# Substitutions in a nanobody against holo-[acyl-carrier-protein] synthase

The target was bacterial holo-[acyl-carrier-protein] synthase.

Target sequence: MIRGMGIDIIEVKRIRKIMEDYGDRFLKRILTENEINYCMKFSKPELHLAGRFAAKEAYSKAIGTGVGKSYSWKDIEILNNEKGKPYIVHIKESEYSVFKFEVSISHTEEYACAAVSCEETA

Starting nanobody, numbered sequentially along the chain: EVQLVESGGGLVQPGGSLTLSCAASGFPIAIYNMAWYRQAPGKKRELVAGISPLGSTNYMDSVKGRFTISRDNAKNSVYLQMNSLRAEDTAVYYCAASAYGIGLYEYWGQGTLVTVSS

Predicted complex (target, then binder):
């Protein structure tokens, strides 16, 4: 049973601008080392970094943060399996660790978007 | 010294509009989550709107379509455009900032009063 869904879309140029102005300080606040290292392997890492940020925002919306709930960016890690499919890992156990999450990420040269679903298991 | 200073509050008639401003000093808002909270007498402080460093926004349900949060990183300022104001929007409005997530705000302003009354 779907408990919540979230979607987010961002402009890749915003990642480029913040990286130019603030470098690693910004990335390290939001992403784990595993996430940063994965994204930096690509020829255009900003596309994949933007996708990760969009996924963390979509997760936040799916669990309903912002109205009486809170979430730190590094509470979750978004990794990819061998086929390149993204999935969510909870770094620490939380009240959300018991739910099933699915994530999908897509990008163009200009935009990245992500959708996250949160499901209750019976 | 870190400061968040709100302005733009006041008395307004129902259906009216106000723009709240939050000027930050001592840190660059560009890499912070910024938010507006409000607190009415006898009620808990509640999140009104938030905006991420990359521009993603979030709103409480009762203000969606009426309020718009925005940021101007060059002026180190955050704004809340409030339209179609109602009596229940009467509250002290606070600006808040966080580096590490949503709902975990480490810097707060002193607040600006908004009163919606005939």
């Amino acid at each position: 049973m779907i408990r919540g869904m979230g979607i987010d879309i961002i402009e890749v140029k915003r990642i480029r601008k913040i990286m130019e102005d603030y470098g690693d300080r910004f990335l390290k606040r939001i992403l784990t080392e595993n996430e940063i290292n994965y994204c930096m392997k690509f020829s255009k890492p900003e596309l994949h970094l933007a996708g990760r940020f969009a996924a963390k925002e979509a997760y936040s919306k799916a669990i309903g943060t912002g109205v009486g709930k809170s979430y730190s960016w590094k509470d979750i890690e978004i990794l990819n399996n061998e086929k390149g499919k993204p999935y969510i890992v909870h770094i620490k156990e939380s009240e959300y660790s018991v739910f099933k999450f699915e994530v999908s990420i897509s990008h163009t040269e200009e935009y990245a978007c992500a959708a996250v679903s949160c499901e209750e298991t019976a | 010294e870190v400061q968040l200073v709100e302005s733009g509050g006041g008395l307004v008639q129902p259906g009216g509009s106000l723009t709240l401003s939050c000027a930050a000093s001592g840190f660059p808002i560009a890499i912070y989550n910024m938010a507006w909270y409000r607190q009415a007498p006898g009620k808990k402080r509640e999140l009104v709107a938030g905006i991420s460093p990359l521009g993603s926004t979030n709103y409480m349900d009762s203000v969606k379509g009426r309020f718009t949060i925005s940021r101007d990183n060059a002026k180190n300022s955050v704004y809340l455009q409030m339209n179609s104001l109602r009596a229940e929007d009467t509250a002290v409005y606070y600006c808040a900032a966080s580096a590490y997530g949503i709902g975990l705000y480490e810097y707060w302003g002193q607040g600006t009063l908004v009163t919606v009354s005939s």

All structures and binding outcomes here were computed, and none was tested by experiment.

## Step 1: I31V and G55N

Pairing I31V in CDR1 with G55N in CDR2 left predicted affinity about the same, so the starting design remained the parent. The smaller Val31 still lay against target Tyr22 and Phe26, but traded packing on target Arg29 for a backbone hydrogen bond. Binder Tyr32 lost its Arg29 contact, while Asn55 settled against target Arg14. These changes may have offset one another.

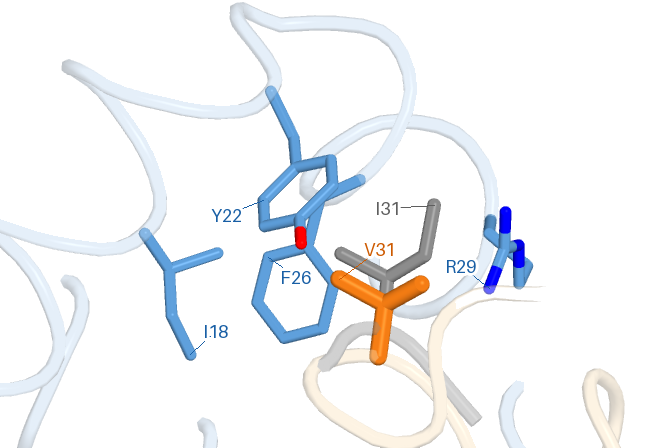
I31V near target Tyr22, Phe26 and Arg29, with the old side chain gray, the new one orange and target residues blue. These views use one predicted model apiece and draw its polar contacts as dashes; the discussion ignores those that don't recur across predictions.

## Step 2: I102W

The CDR3 substitution I102W was predicted to improve binding and gave a new parent. Like isoleucine, tryptophan packed against target Trp73 and paired its backbone with that of target Tyr71. It also hydrogen-bonded to target Glu57, while binder Ser52 lost its bond to that residue and binder Tyr32 came off target Arg29. The indole probably suited this site by combining a broad nonpolar face with a hydrogen-bond donor.

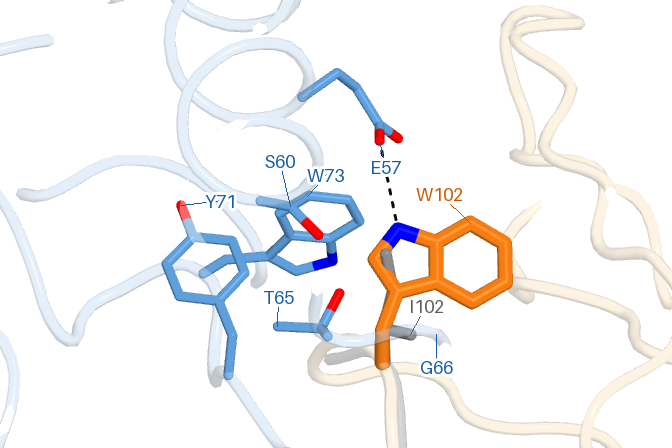
I102W with target Glu57, Tyr71 and Trp73.

## Step 3: S56D

S56D in CDR2 was computed to be strongly unfavorable and was dropped. Ser56 had hydrogen-bonded to target Asp8 and rested against target Glu57. The variant could not be placed reliably, but repulsion from those two carboxylates is a plausible cause.

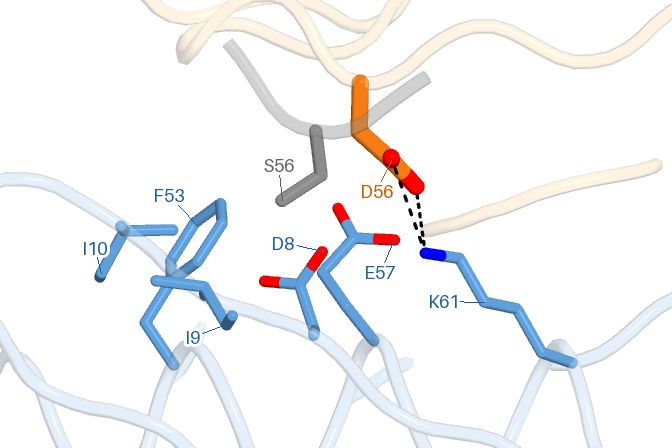
S56D with target Asp8, Glu57 and Lys61.

## Step 4: A99S

With A99S in CDR3, predicted affinity hardly moved, and the parent stayed. Serine preserved alanine's packing against target Arg29 and added a hydrogen bond to it. That bond may only have repaid the cost of taking polar groups out of water.

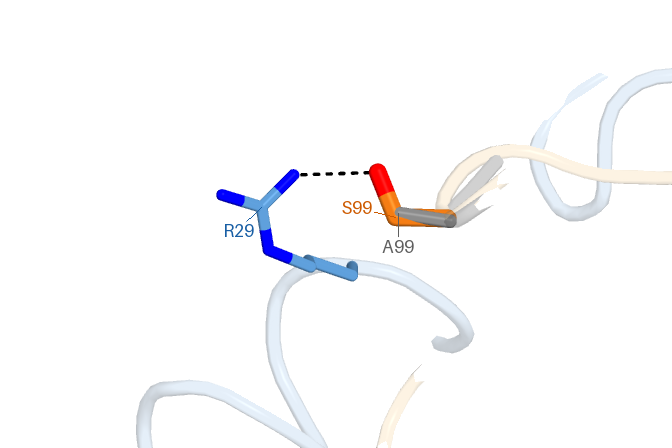
A99S beside target Arg29.

## Step 5: Y100R

Y100R in CDR3 was level with the parent by the score and was not kept. Both residues hydrogen-bonded to target Trp73 backbone to backbone, which probably explains why such a different side chain was tolerated.

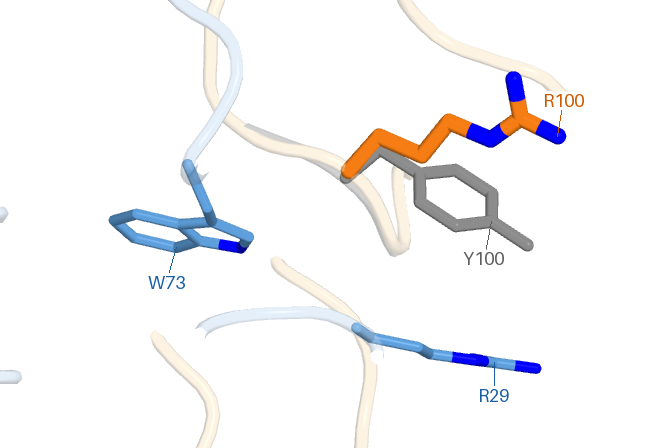
Y100R with target Arg29 and Trp73.

## Step 6: S52G and W102I

Predicted affinity was lower when S52G accompanied the reversion W102I, so the parent stood. Glycine gave up Ser52's packing against target Phe53. Ile102 contacted target Thr65 and Trp73 and kept the Tyr71 backbone bond, but lost the bond to Glu57. Binder Leu104 gained a contact with target Ser72. The decline agreed with step 2, although Gly52 may have contributed.

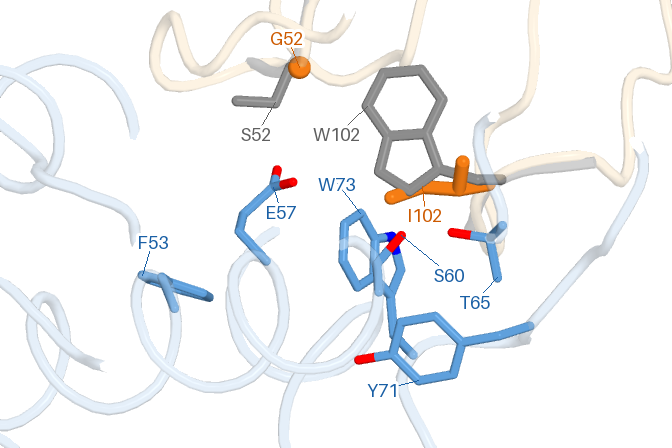
W102I and S52G with target Phe53, Glu57 and Trp73.

## Step 7: G101L and W102N

Together, G101L and W102N in CDR3 were predicted to impair binding severely, and both were discarded. No dependable model of the complex emerged. Gly101 had only grazed target Tyr71, Ser72 and Trp73. Leucine may have crowded that loop, or asparagine may have lacked the indole's nonpolar surface.

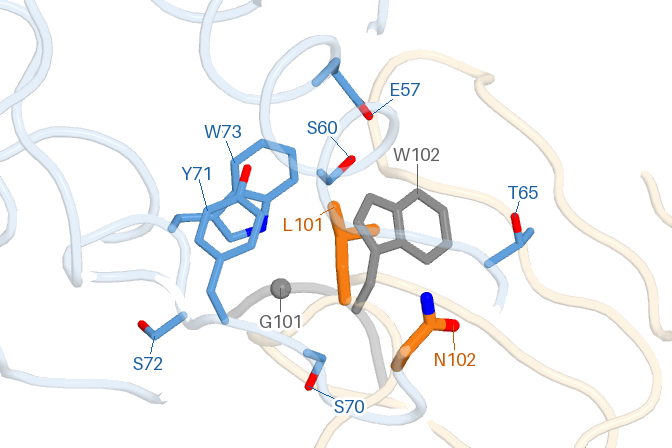
W102N and G101L with target Glu57, Tyr71, Ser72 and Trp73.

## Step 8: A30F

A30F in CDR1 was inferior by the score and was set aside. Phenylalanine met target Tyr22 just as alanine had, while binder Pro28 lost its contact there. The ring seems to have displaced a neighbor without finding a new partner.

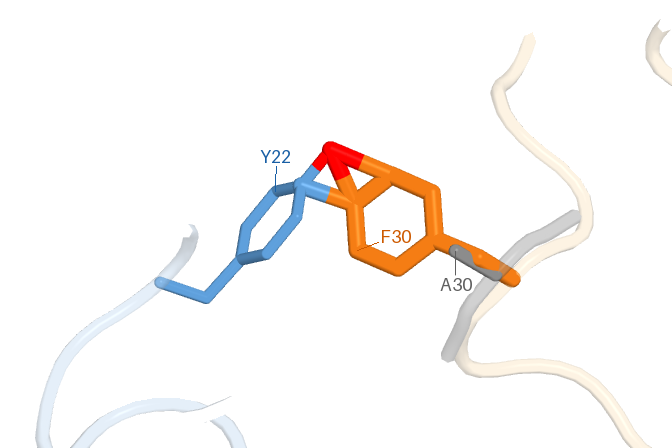
A30F beside target Tyr22.

## Step 9: L54F and G101K

Combining L54F in CDR2 with G101K in CDR3 gave much lower predicted affinity, and the parent was retained. Leu54 had nestled among target Ile10, Arg14, Ile15, Ile18, Phe26 and Phe53, a largely hydrophobic pocket. The variant's placement was uncertain. Phenylalanine may have fitted poorly, or lysine may have found no room where Gly101 had been.

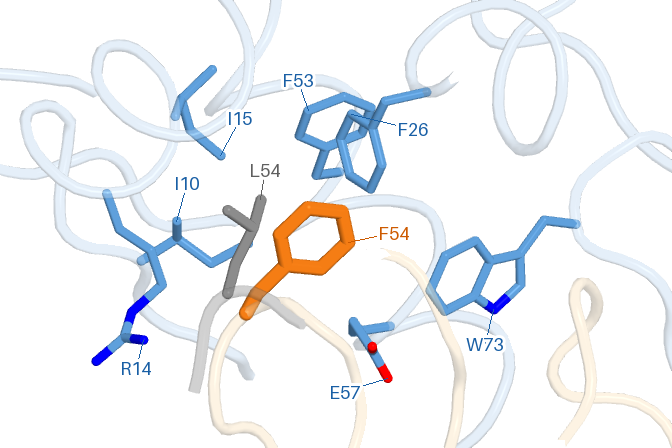
L54F among target Ile10, Arg14, Ile15, Phe26 and Phe53.

## Step 10: T57V

T57V in CDR2 was computed to be neutral and was not adopted. Thr57 had a backbone hydrogen bond to target Lys61, whereas the similarly shaped valine only brushed it. The bond apparently contributed little.

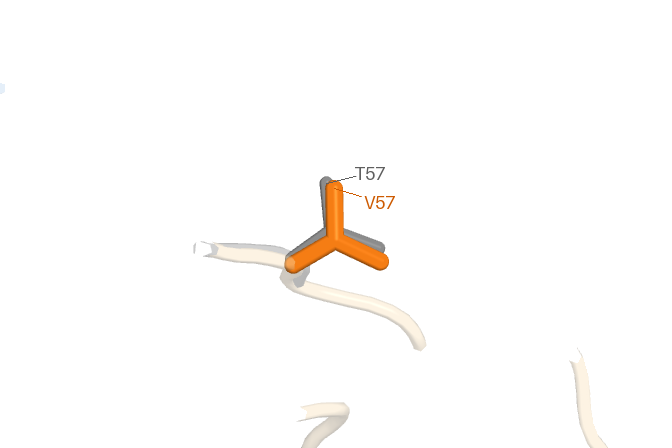
T57V, with no target residue near enough to be drawn.

## Step 11: A30M and W102M

The pair A30M and W102M was far inferior by the score and went no further. Met30 reached beyond target Tyr22 to Lys17, Ile18 and Asp21. Met102 kept the backbone bond to target Tyr71 but lost both the Glu57 bond and the Trp73 packing. Binder Ser52 switched from target Phe53 to a hydrogen bond with Glu57. Losing the indole is a likely cause, though neither substitution was tried alone.

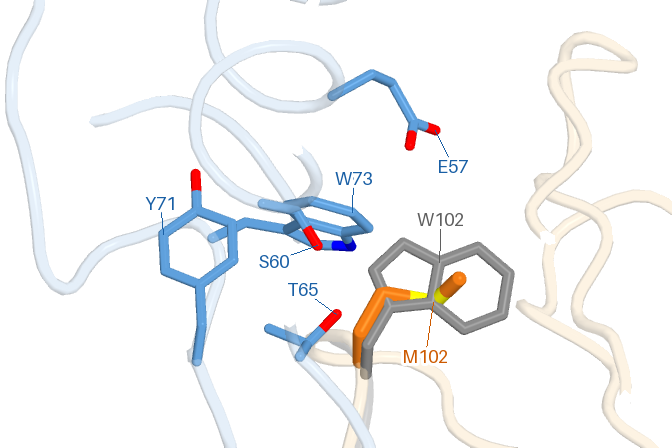
W102M with target Glu57, Tyr71 and Trp73.

## Step 12: I31M and L104P

I31M in CDR1 with L104P in CDR3 was computed to be favorable, and both entered the parent. The longer, flexible Met31 added target Ile18 to its contacts with Tyr22, Phe26 and Arg29. Pro104 largely withdrew from target Ser70. Binder Trp102 gained packing against target Glu57, while binder Pro28 and Leu54 lost target Tyr22 and Ile18, respectively. Methionine may have filled the hydrophobic patch better, or proline may have stiffened CDR3.

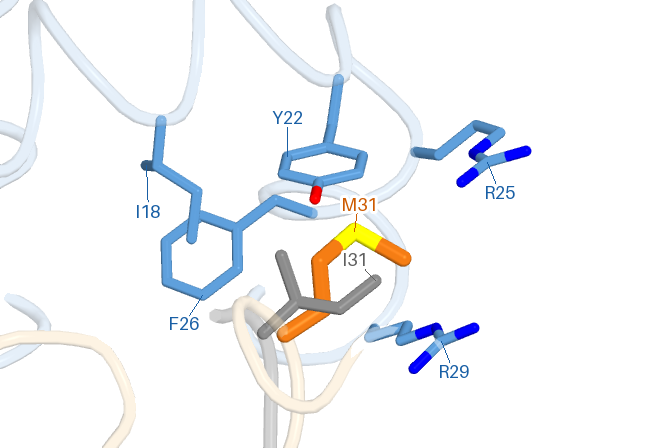
I31M with target Ile18, Tyr22, Phe26 and Arg29.

## Step 13: A99S and Y100E

Predicted binding was essentially unchanged by A99S with Y100E, and neither was kept. Ser99 stayed against target Arg29. Glu100 lost tyrosine's packing on that arginine but held the backbone bond to target Trp73, again suggesting that the main chain mattered most here.

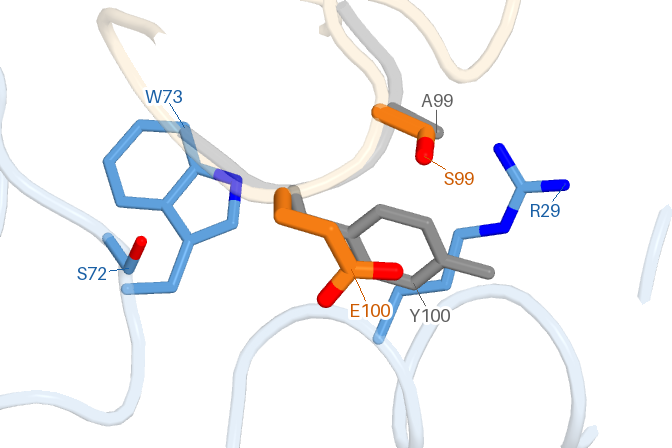
Y100E and A99S with target Arg29, Ser72 and Trp73.

## Step 14: S52R and G103Q

S52R in CDR2 plus G103Q in CDR3 was predicted to impair binding sharply, leaving the parent in place. Ser52 had sat against target Phe53, and Gly103 had skimmed target Ser70, Tyr71 and Ser72. Long side chains may not have fitted, but there was no trustworthy structure to show this.

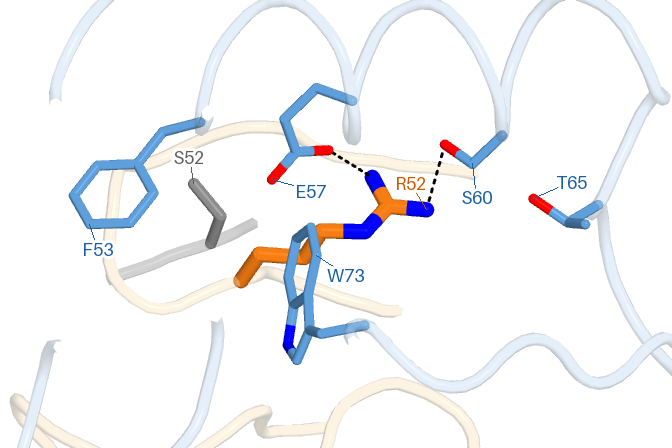
S52R with target Phe53, Glu57 and Trp73.

## Step 15: Y32W and G103T

A variant carrying Y32W in CDR1 and G103T was computed to be highly unfavorable and was rejected. Trp32, like tyrosine, scarcely reached target Arg29. Thr103 formed hydrogen bonds with target Lys69, Ser70, Tyr71 and Ser72, so the contacts did not explain the drop. Perhaps CDR3 needed a backbone shape that glycine adopts more easily.

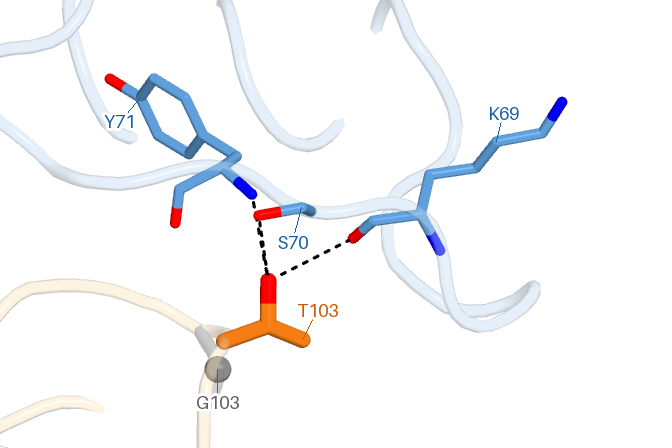
G103T with target Lys69, Ser70 and Tyr71.

## Step 16: A30Y and Y100Q

With A30Y and Y100Q, predicted affinity was lower, and the parent remained. Tyr30 contacted only target Tyr22, as alanine had. Gln100 kept the backbone bond to target Trp73 but lost the Arg29 packing, and binder Leu54 regained target Ile18. Given step 8 and the tolerance of position 100, the ring at position 30 was the likelier cause.

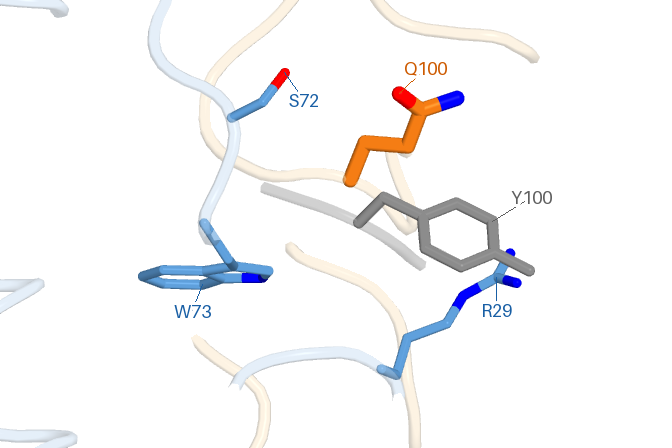
Y100Q with target Arg29, Ser72 and Trp73.

## Step 17: N33L and Y100E

N33L in CDR1 together with Y100E was superior by the score and became the parent. Leu33 replaced a polar amide against target Trp73. Binder Pro53 gained contact with that ring as Trp102 lost it. Glu100 retained the Trp73 backbone bond and let go of target Arg29. Since Y100E was part of a neutral pair in step 13, nonpolar packing by leucine is the more plausible explanation, although N33L was never tried alone.

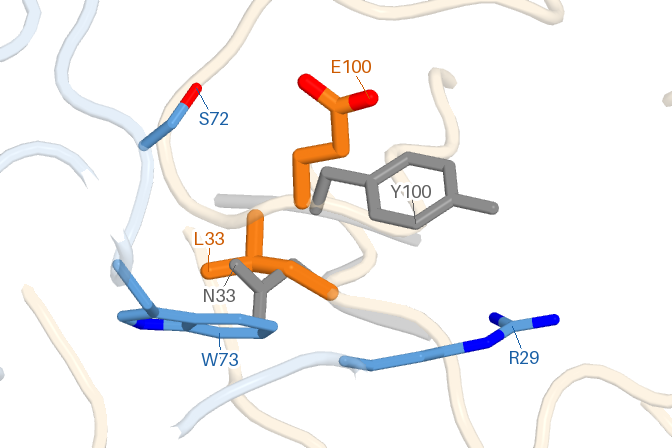
Y100E and N33L with target Arg29, Ser72 and Trp73.

## What this target wants from a binder

The best design carried I31M, N33L, Y100E, I102W and L104P. It was far superior to the start by the score, and its interface was modelled with confidence.

Final sequence: EVQLVESGGGLVQPGGSLTLSCAASGFPIAMYLMAWYRQAPGKKRELVAGISPLGSTNYMDSVKGRFTISRDNAKNSVYLQMNSLRAEDTAVYYCAASAEGWGPYEYWGQGTLVTVSS

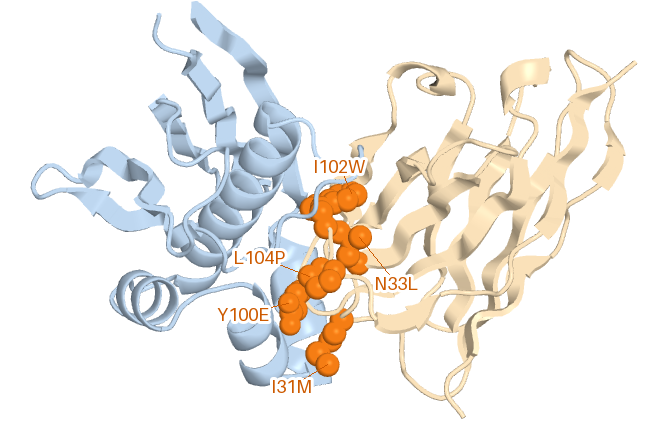
The whole final complex, with the target pale blue, the binder pale orange and side chains that differ from the start as orange spheres.

The predictions favored nonpolar side chains over the target's hydrophobic surface. Binder Leu54 occupied the pocket around Ile10, Ile15, Phe26 and Phe53, and binder Met31 lay along Tyr22, Arg25, Phe26 and Arg29. Binder Leu33 and Pro53 covered target Trp73.

The clearest single gain came from tryptophan at binder position 102, which could both pack and donate a hydrogen bond to target Glu57. Small, neutral Ser56 suited the acidic site at target Asp8. CDR3 held target Tyr71, Ser72 and Trp73 through backbone hydrogen bonds, and its position 100 accepted side chains of either charge.

The predictions disfavored aspartate at binder position 56, aromatic rings at 30 and replacement of Trp102. They also favored keeping Ser52, Leu54, Gly101 and Gly103, though that evidence came only from paired substitutions. Extra contacts or hydrogen bonds alone did not reliably raise predicted affinity.